The target is a YxeA family protein from Peptostreptococcaceae, possibly one domain of a longer chain.

Target sequence: MRTSIRTDKYFVKIEQDGVIENNKEKNPWIYKYETTAYNKKGKSIKVSFYADKNLKKGAYICVHVGGTGEKKDIYGVDSFEEVNINDVPKLAKEELDMK

Starting 92-residue binder, the first "best design so far": SEYFTLEVKVEPLPDGITRVTATLYDENDVALVEIVLDVKSTDPKVIDRVIKLLKKNALQYARTYPPTGGPIRLRGTYSEKDQGVLDLEVVN

A model of the two together, with the target as the first chain:
Amino acid sequence: MRTSIRTDKYFVKIEQDGVIENNKEKNPWIYKYETTAYNKKGKSIKVSFYADKNLKKGAYICVHVGGTGEKKDIYGVDSFEEVNINDVPKLAKEELDMK
Amino acid sequence: SEYFTLEVKVEPLPDGITRVTATLYDENDVALVEIVLDVKSTDPKVIDRVIKLLKKNALQYARTYPPTGGPIRLRGTYSEKDQGVLDLEVVN
Repeated sequence: MRTSIRTDKYFVKIEQDGVIENNKEKNPWIYKYETTAYNKKGKSIKVSFYADKNLKKGAYICVHVGGTGEKKDIYGVDSFEEVNINDVPKLAKEELDMK
Repeated sequence: SEYFTLEVKVEPLPDGITRVTATLYDENDVALVEIVLDVKSTDPKVIDRVIKLLKKNALQYARTYPPTGGPIRLRGTYSEKDQGVLDLEVVN
């Protein structure tokens, strides 16, 4: 049995501590983040994701988001990883650093 | 866009256990993670929920652990009493 998964890359900057939620579907991932993510063209979406630790403030995160062909108020994240600032596309970095 | 393929195999085991094996491949058919779950059920509805849970989480599992030079290999069990919690451990 085979199935396909398609994701698009968006980028976030961690500016707040994660909110602890004991979500058994996401254990050990109990630290919830809701924030705005930007893609390489500077397009924004709101994302919600869970981490297994409280992520360091100032960290840049690449989030891999499925289902972006549908308009949603908030998107779930299929995966994410911390990235170096040099890996953040220019337009996304500009949006993330405007704060 | 990034593309991945999840391959799922379902194997009956003794004592009412169903083994579900999910392997995630990147777009170059390189295996990223292999998850083997011994599910404490033979109910097709339970197995379908496990497969959906694995599809939902497979990418994050591939990114959660340090690289090993091959796919990350995880093993665990699943019971409906665990409310969908996957308690997986890295194995070699």

The structures, contacts and binding effects described here were all computed from models, and none has been tested by experiment.

### Mutant 1: D48E

D48 lies on the binder's helix and had no steady contact with the target. The change kept the acidic group and lengthened the side chain by one carbon. Predicted binding was essentially unchanged, and the best design so far stayed as it was. E48 also touched nothing on the target. The salt bridge between binder R63 and target E81 disappeared from the model, without a visible cost. The neutral result probably reflects a like-for-like change away from the interface.

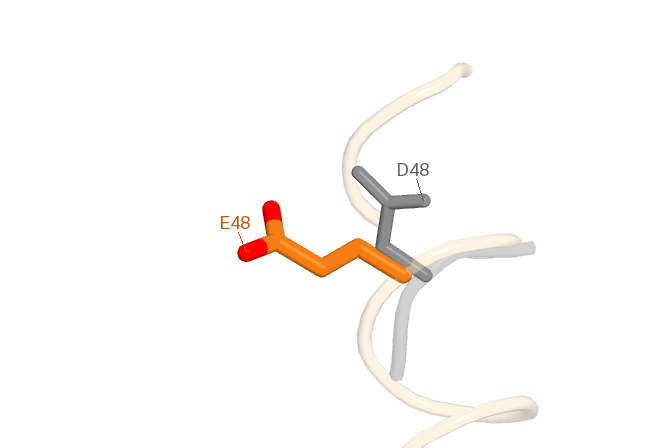
D48E, with the old side chain in gray and the new one in orange; no residue of the target, blue in these close-ups, is near enough to be drawn. Dashes in these pictures mark polar contacts in a single prediction; a bond that most other predictions lack is treated as absent in the text.

### Mutant 2: S1E, R63H, D87P

S1, in the loop that starts the binder, hydrogen-bonded to target R6 and D8 and packed against R6. R63, on the helix, packed on target H64 and formed a salt bridge with target E81. D87, in a loop near the end of the chain, had no steady contact. Together the three changes were predicted to be about neutral, and none was carried forward. E1 made a salt bridge with R6 but put a second negative charge near D8, which may have offset the gain. H63 packed on H64 and hydrogen-bonded to H64 and S79, while P87 touched nothing. Elsewhere, binder L59 gained packing on target I5, but L6 and K55 lost their contacts with T3.

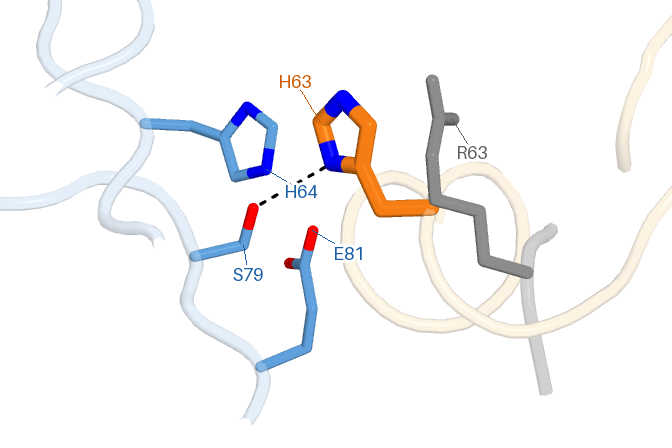
R63H, with the old binder laid onto the new pose, near target H64, S79 and E81.

### Mutant 3: K56I, L59W, V85I

Two of these changes were on the helix: K56 formed a salt bridge with target E25, and L59 packed on target S79. V85, in a loop, packed on target K24 and N27. The mutant was far less likely to bind, by the model, so the best design so far was kept. The new complex was not modeled with confidence, so its contacts cannot be read. Isoleucine has no charge with which to answer E25, which may have contributed, but the three effects cannot be separated.

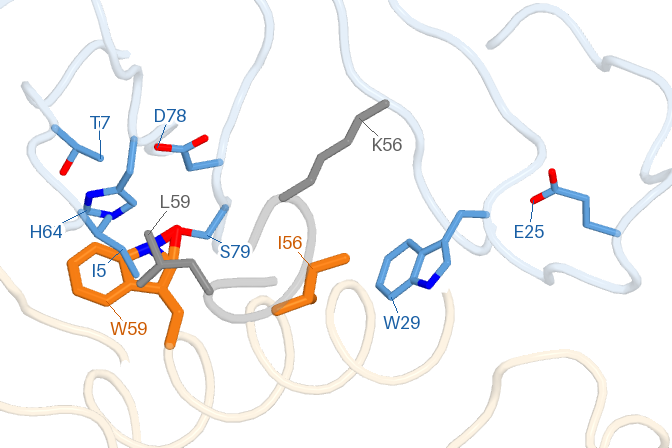
L59W and K56I near target I5, T7, E25, W29, H64, D78 and S79.

### Mutant 4: E2A, L59K, R63M

E2, on the binder's first strand, paired with target T7 through the backbone. It also hydrogen-bonded to T7 and H64, and it packed on and formed a salt bridge with K9. On the helix, L59 packed on S79, while R63 packed on H64 and bridged to E81. This mutant ranked far worse, and the best design so far was unchanged. No trustworthy arrangement of the new side chains emerged. Alanine lacks the negative charge that E2 offered to K9, a likely loss, though the other two changes may matter as much.

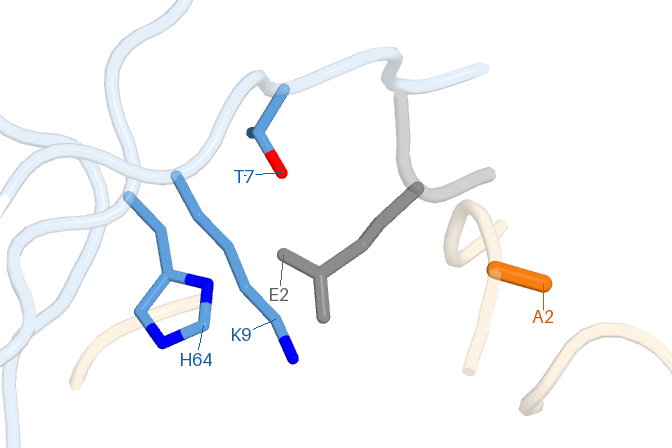
E2A, with the mutant laid onto the earlier design's pose, near target T7, K9 and H64.

### Mutant 5: E2P, E7D

Both positions are on the first strand. E2 had the contacts with T7, H64 and K9 just described, and E7 packed on target R2 and formed a salt bridge with it. The pair was predicted to be strongly deleterious and was not kept. The model lost confidence in how the two proteins met. Proline tends to disrupt strand pairing, so E2P is a reasonable suspect, but this test does not isolate it from E7D.

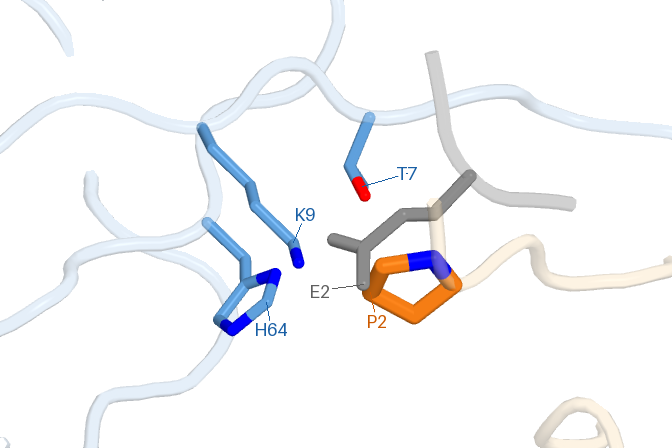
E2P near target T7, K9 and H64.

### Mutant 6: D29Y, K55L

D29, in a loop, had no steady target contact. K55, on the helix, hydrogen-bonded to target T3 and packed on T3 and I5. Predicted binding was reduced, and the best design so far remained in place. The modeled interface was too uncertain for new contacts to be assigned. Leucine could still cover I5, but it has no polar end to bond with T3, which may explain part of the loss. The share due to D29Y is unknown.

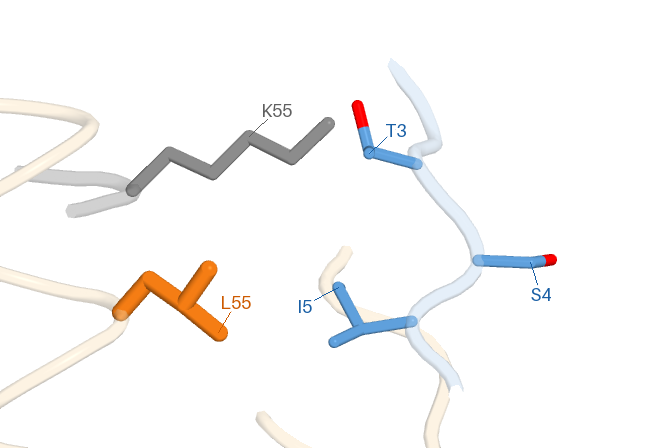
K55L near target T3, S4 and I5.

### Mutant 7: T5E, N57G, G84S

T5, on the first strand, packed on target R2. N57, on the helix, hydrogen-bonded to target K26, and G84, in a loop, came only loosely near K24 and E25. With all three changed, the mutant ranked worse and was set aside. Its pose was not reliable enough to show what the new residues did. Charge alone does not explain the result, since a glutamate near R2 might be expected to help. Glycine has no side chain to offer K26 and tends to loosen a helix, so N57G may have contributed.

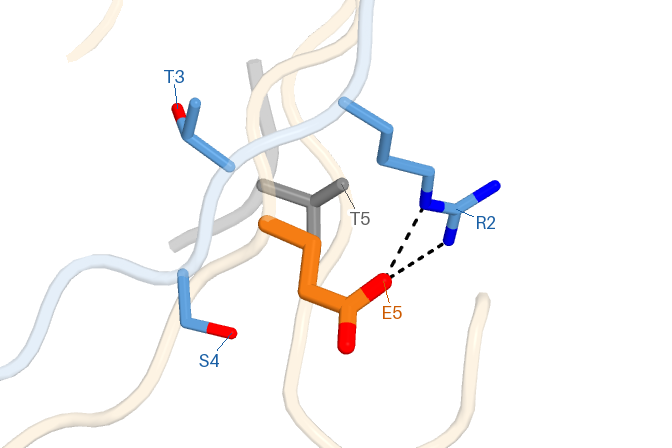
T5E near target R2, T3 and S4.

### Mutant 8: R63H

This change tested R63H alone. R63 packed on target H64 and formed a salt bridge with E81. The mutant was more likely to bind, by the model, and became the best design so far. H63 packed on H64, S79 and E81 and hydrogen-bonded to S79. The gain came even though the salt bridge was gone, as were K55's packing on I5 and Y61's on W29. A compact ring that is both aromatic and polar probably suits this mixed patch better than a long charged chain. The same change had been about neutral alongside S1E and D87P, so one or both of those may have offset it.

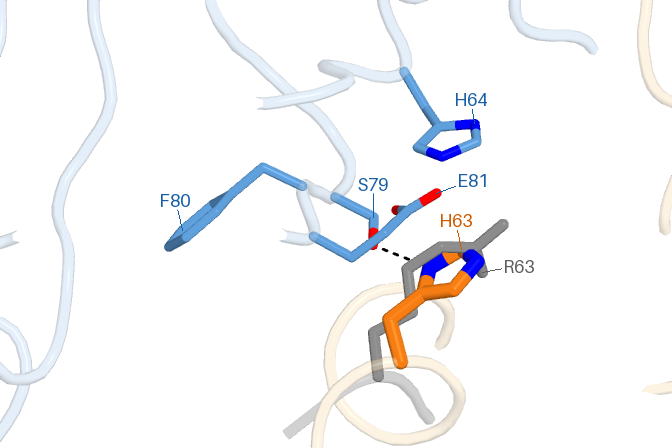
R63H near target H64, S79, F80 and E81.

### Mutant 9: S1D, F4L

S1 hydrogen-bonded to target R6 and D8 and packed on R6. F4, on the first strand, paired with target I5 through the backbone and packed on it. Changing both was predicted to be deleterious, and H63 was carried on without them. D1 formed a salt bridge with R6 but sat close to the like charge of D8. L4 kept the backbone pairing and lost the packing on I5, perhaps because leucine is smaller than phenylalanine. Y3 gained a hydrogen bond to R6, and K55 and L59 now packed on I5, but E2 no longer packed on K9.

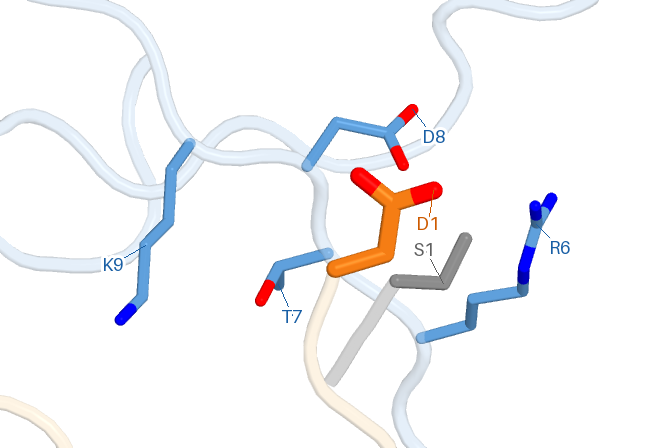
S1D near target R6, T7, D8 and K9.

### Mutant 10: S1E, Q83N

S1 had the same contacts with R6 and D8. Q83, in a loop, hydrogen-bonded to target K24 through its own backbone. The double mutant ranked worse, and the best design so far did not change. The model gave no dependable pose, so the new contacts are unknown. Crowding D8 with another negative charge is one possible cause. Nothing in the contacts shows what Q83N contributed.

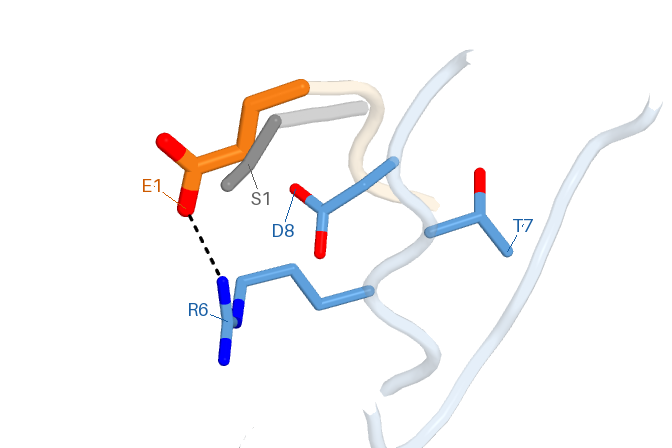
S1E near target R6, T7 and D8.

### Mutant 11: V91I

V91 lies in the loop at the binder's end and had no steady contact with the target. The change added a single carbon to a hydrophobic side chain. It made no real difference to predicted binding and was not adopted. I91 also stayed clear of the target. A few distant contacts were lost, Q60 with W29 and V85 with K26 and N27. A small change this far from the interface would be expected to have little effect.

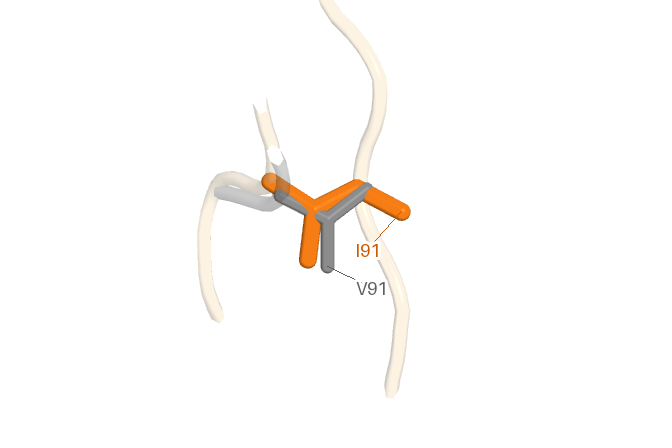
V91I, with the old binder laid onto the new pose; no target residue is near enough to be drawn.

### Mutant 12: Y3M

Y3, on the first strand, packed on target R6. Replacing it with methionine was predicted to be neutral, and Y3 was retained. M3 also packed on R6, which suggests that a long hydrophobic side chain can stand in for the aromatic ring here. S1 lost its hydrogen bonds to R6 and D8, and F4 its packing on I5. The contacts do not explain why those losses left the ranking level.

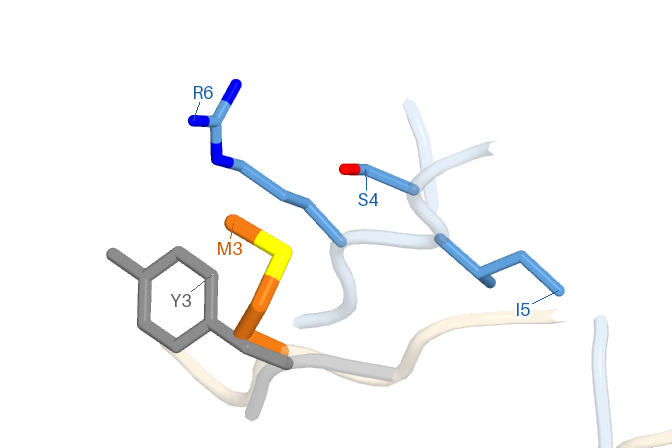
Y3M near target S4, I5 and R6.

### Mutant 13: L59S

L59, on the helix, packed on target S79. This was its only change, so the outcome belongs to it: the mutant ranked far worse, and leucine stayed. The complex could no longer be modeled with confidence. Serine is small and polar, and it probably could not replace the hydrophobic bulk that leucine brought to the interface.

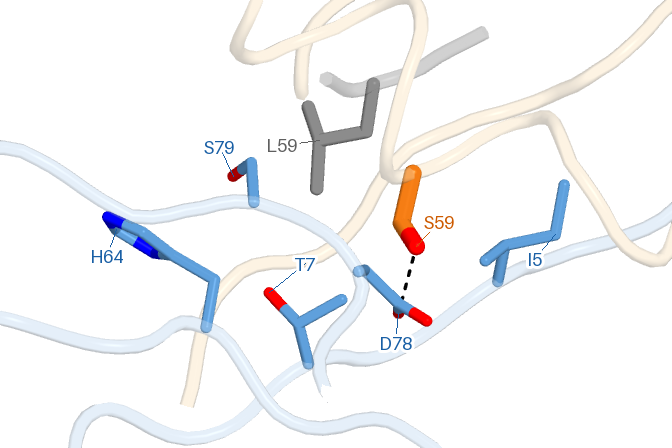
L59S near target I5, T7, H64, D78 and S79.

### Mutant 14: T64P

T64 is on the helix, next to H63, and had no steady target contact. Changed alone, it made the design far less likely to bind, by the model, and the best design so far was kept. No confident placement remained. Proline commonly breaks or bends helices, and this helix carries many of the binder's contacts, so the damage was probably to the binder's shape.

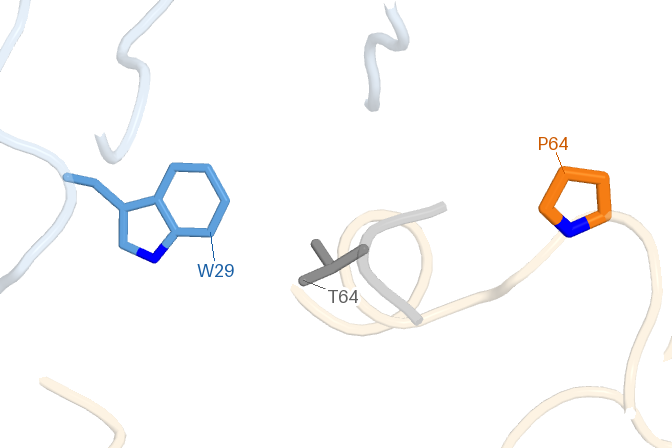
T64P, with the mutant laid onto the earlier design's pose, near target W29.

### Mutant 15: Q60A, Q83K, V90I

Q60, on the helix, packed on target W29 and S79, and its side chain hydrogen-bonded to the backbone of F80. Q83 made its backbone hydrogen bond to K24, and V90, in a loop, had no steady contact. Predicted binding was improved, and all three changes were carried forward. A60 only grazed S79 and F80, K83 packed on N27, and I90 touched nothing. K55 gained packing on I5 and a salt bridge with D78, and K56 hydrogen-bonded to the backbone of V77. The new charge pairing at K55 may have helped, but no single change can be credited.

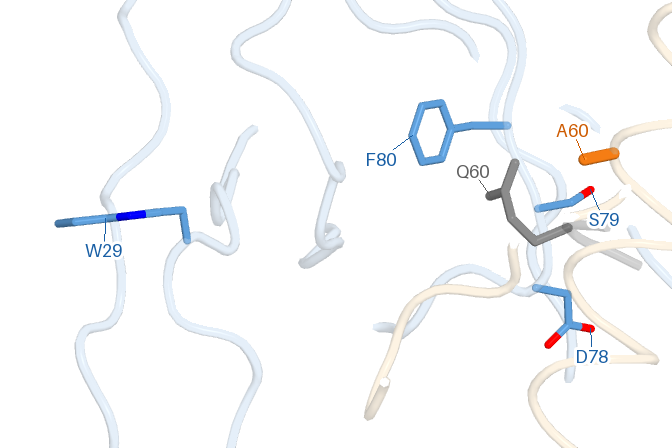
Q60A near target W29, D78, S79 and F80.

### Mutant 16: S1Y, Y3L

S1 hydrogen-bonded to target R6 and D8 and packed on R6, and Y3 also packed on R6. This pair ranked worse, and neither change was kept. Y1 made only slight contact with T7 and D8, whereas L3 packed on R6 as tyrosine had. The loss may therefore lie mostly at position 1, where a bulky ring replaced a small polar residue, but the two were not tested apart.

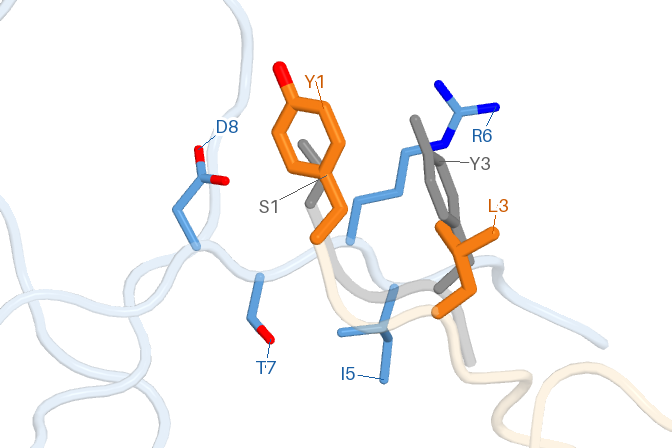
S1Y and Y3L near target I5, R6, T7 and D8.

### Mutant 17: E7D, A60H

E7, on the first strand, packed on target R2 and formed a salt bridge with it. A60, on the helix, had only faint contact with S79 and F80. The double mutant was predicted to be beneficial and became the best design so far. D7 packed on R2 without the salt bridge, and the H60 side chain hydrogen-bonded to the backbone of F80. Restoring a polar side chain beside F80 is a plausible source of the gain, although E7D was not tested separately.

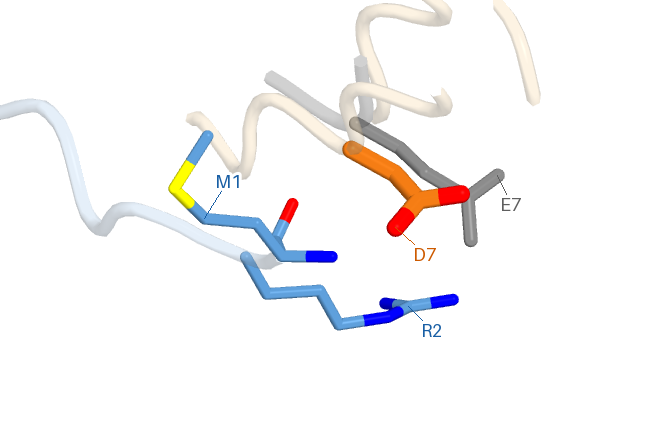
E7D near target M1 and R2.

### The final design

Mutant 17 was the best design overall. It differs from the start by E7D, Q60H, R63H, Q83K and V90I, and it was predicted to be far more likely to bind, with a confidently modeled interface.

Final sequence: SEYFTLDVKVEPLPDGITRVTATLYDENDVALVEIVLDVKSTDPKVIDRVIKLLKKNALHYAHTYPPTGGPIRLRGTYSEKDKGVLDLEIVN

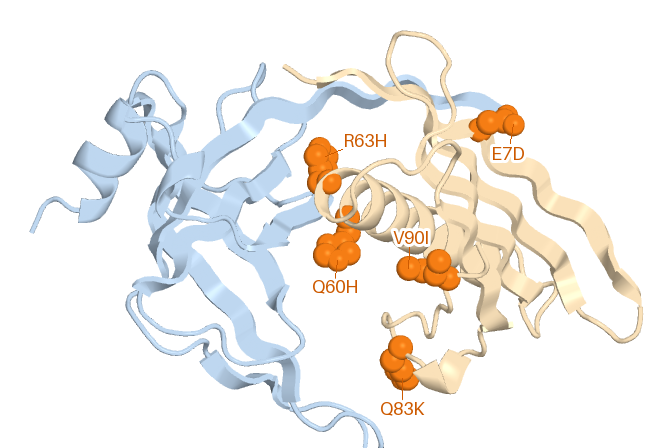
The whole final complex, with the target in pale blue, the binder in pale orange and the side chains that differ from the start as orange spheres.

### What this target wants from a binder

The predictions favor a binder strand that pairs with the target's first strand, through backbone bonds from E2, F4, L6 and V8 to T7, I5, T3 and M1. Along it, position 2 seems to need an acidic residue facing K9 and H64; alanine and proline both appeared in failed combinations. Position 3 needs a sizeable hydrophobic side chain over R6, and position 4 probably an aromatic one over I5. Position 7 accepts aspartate near R2, at least alongside H60.

Position 1 is best left small and polar. Acidic residues there met R6 but crowded D8, and no combination carrying one improved the design.

On the helix, L59 is the clearest requirement, since serine alone was strongly unfavorable. Histidine at 63 is the best-supported improvement, suited to the patch formed by H64, S79 and E81. A polar side chain at 60 can reach the backbone of F80, though alanine was tolerated within a favorable set. Lysine at 55 and 56 appears useful, on less certain evidence. Proline should be kept out of this helix, even at positions that do not touch the target. Conservative changes far from the interface, as at 48 and 91, are predicted to matter little.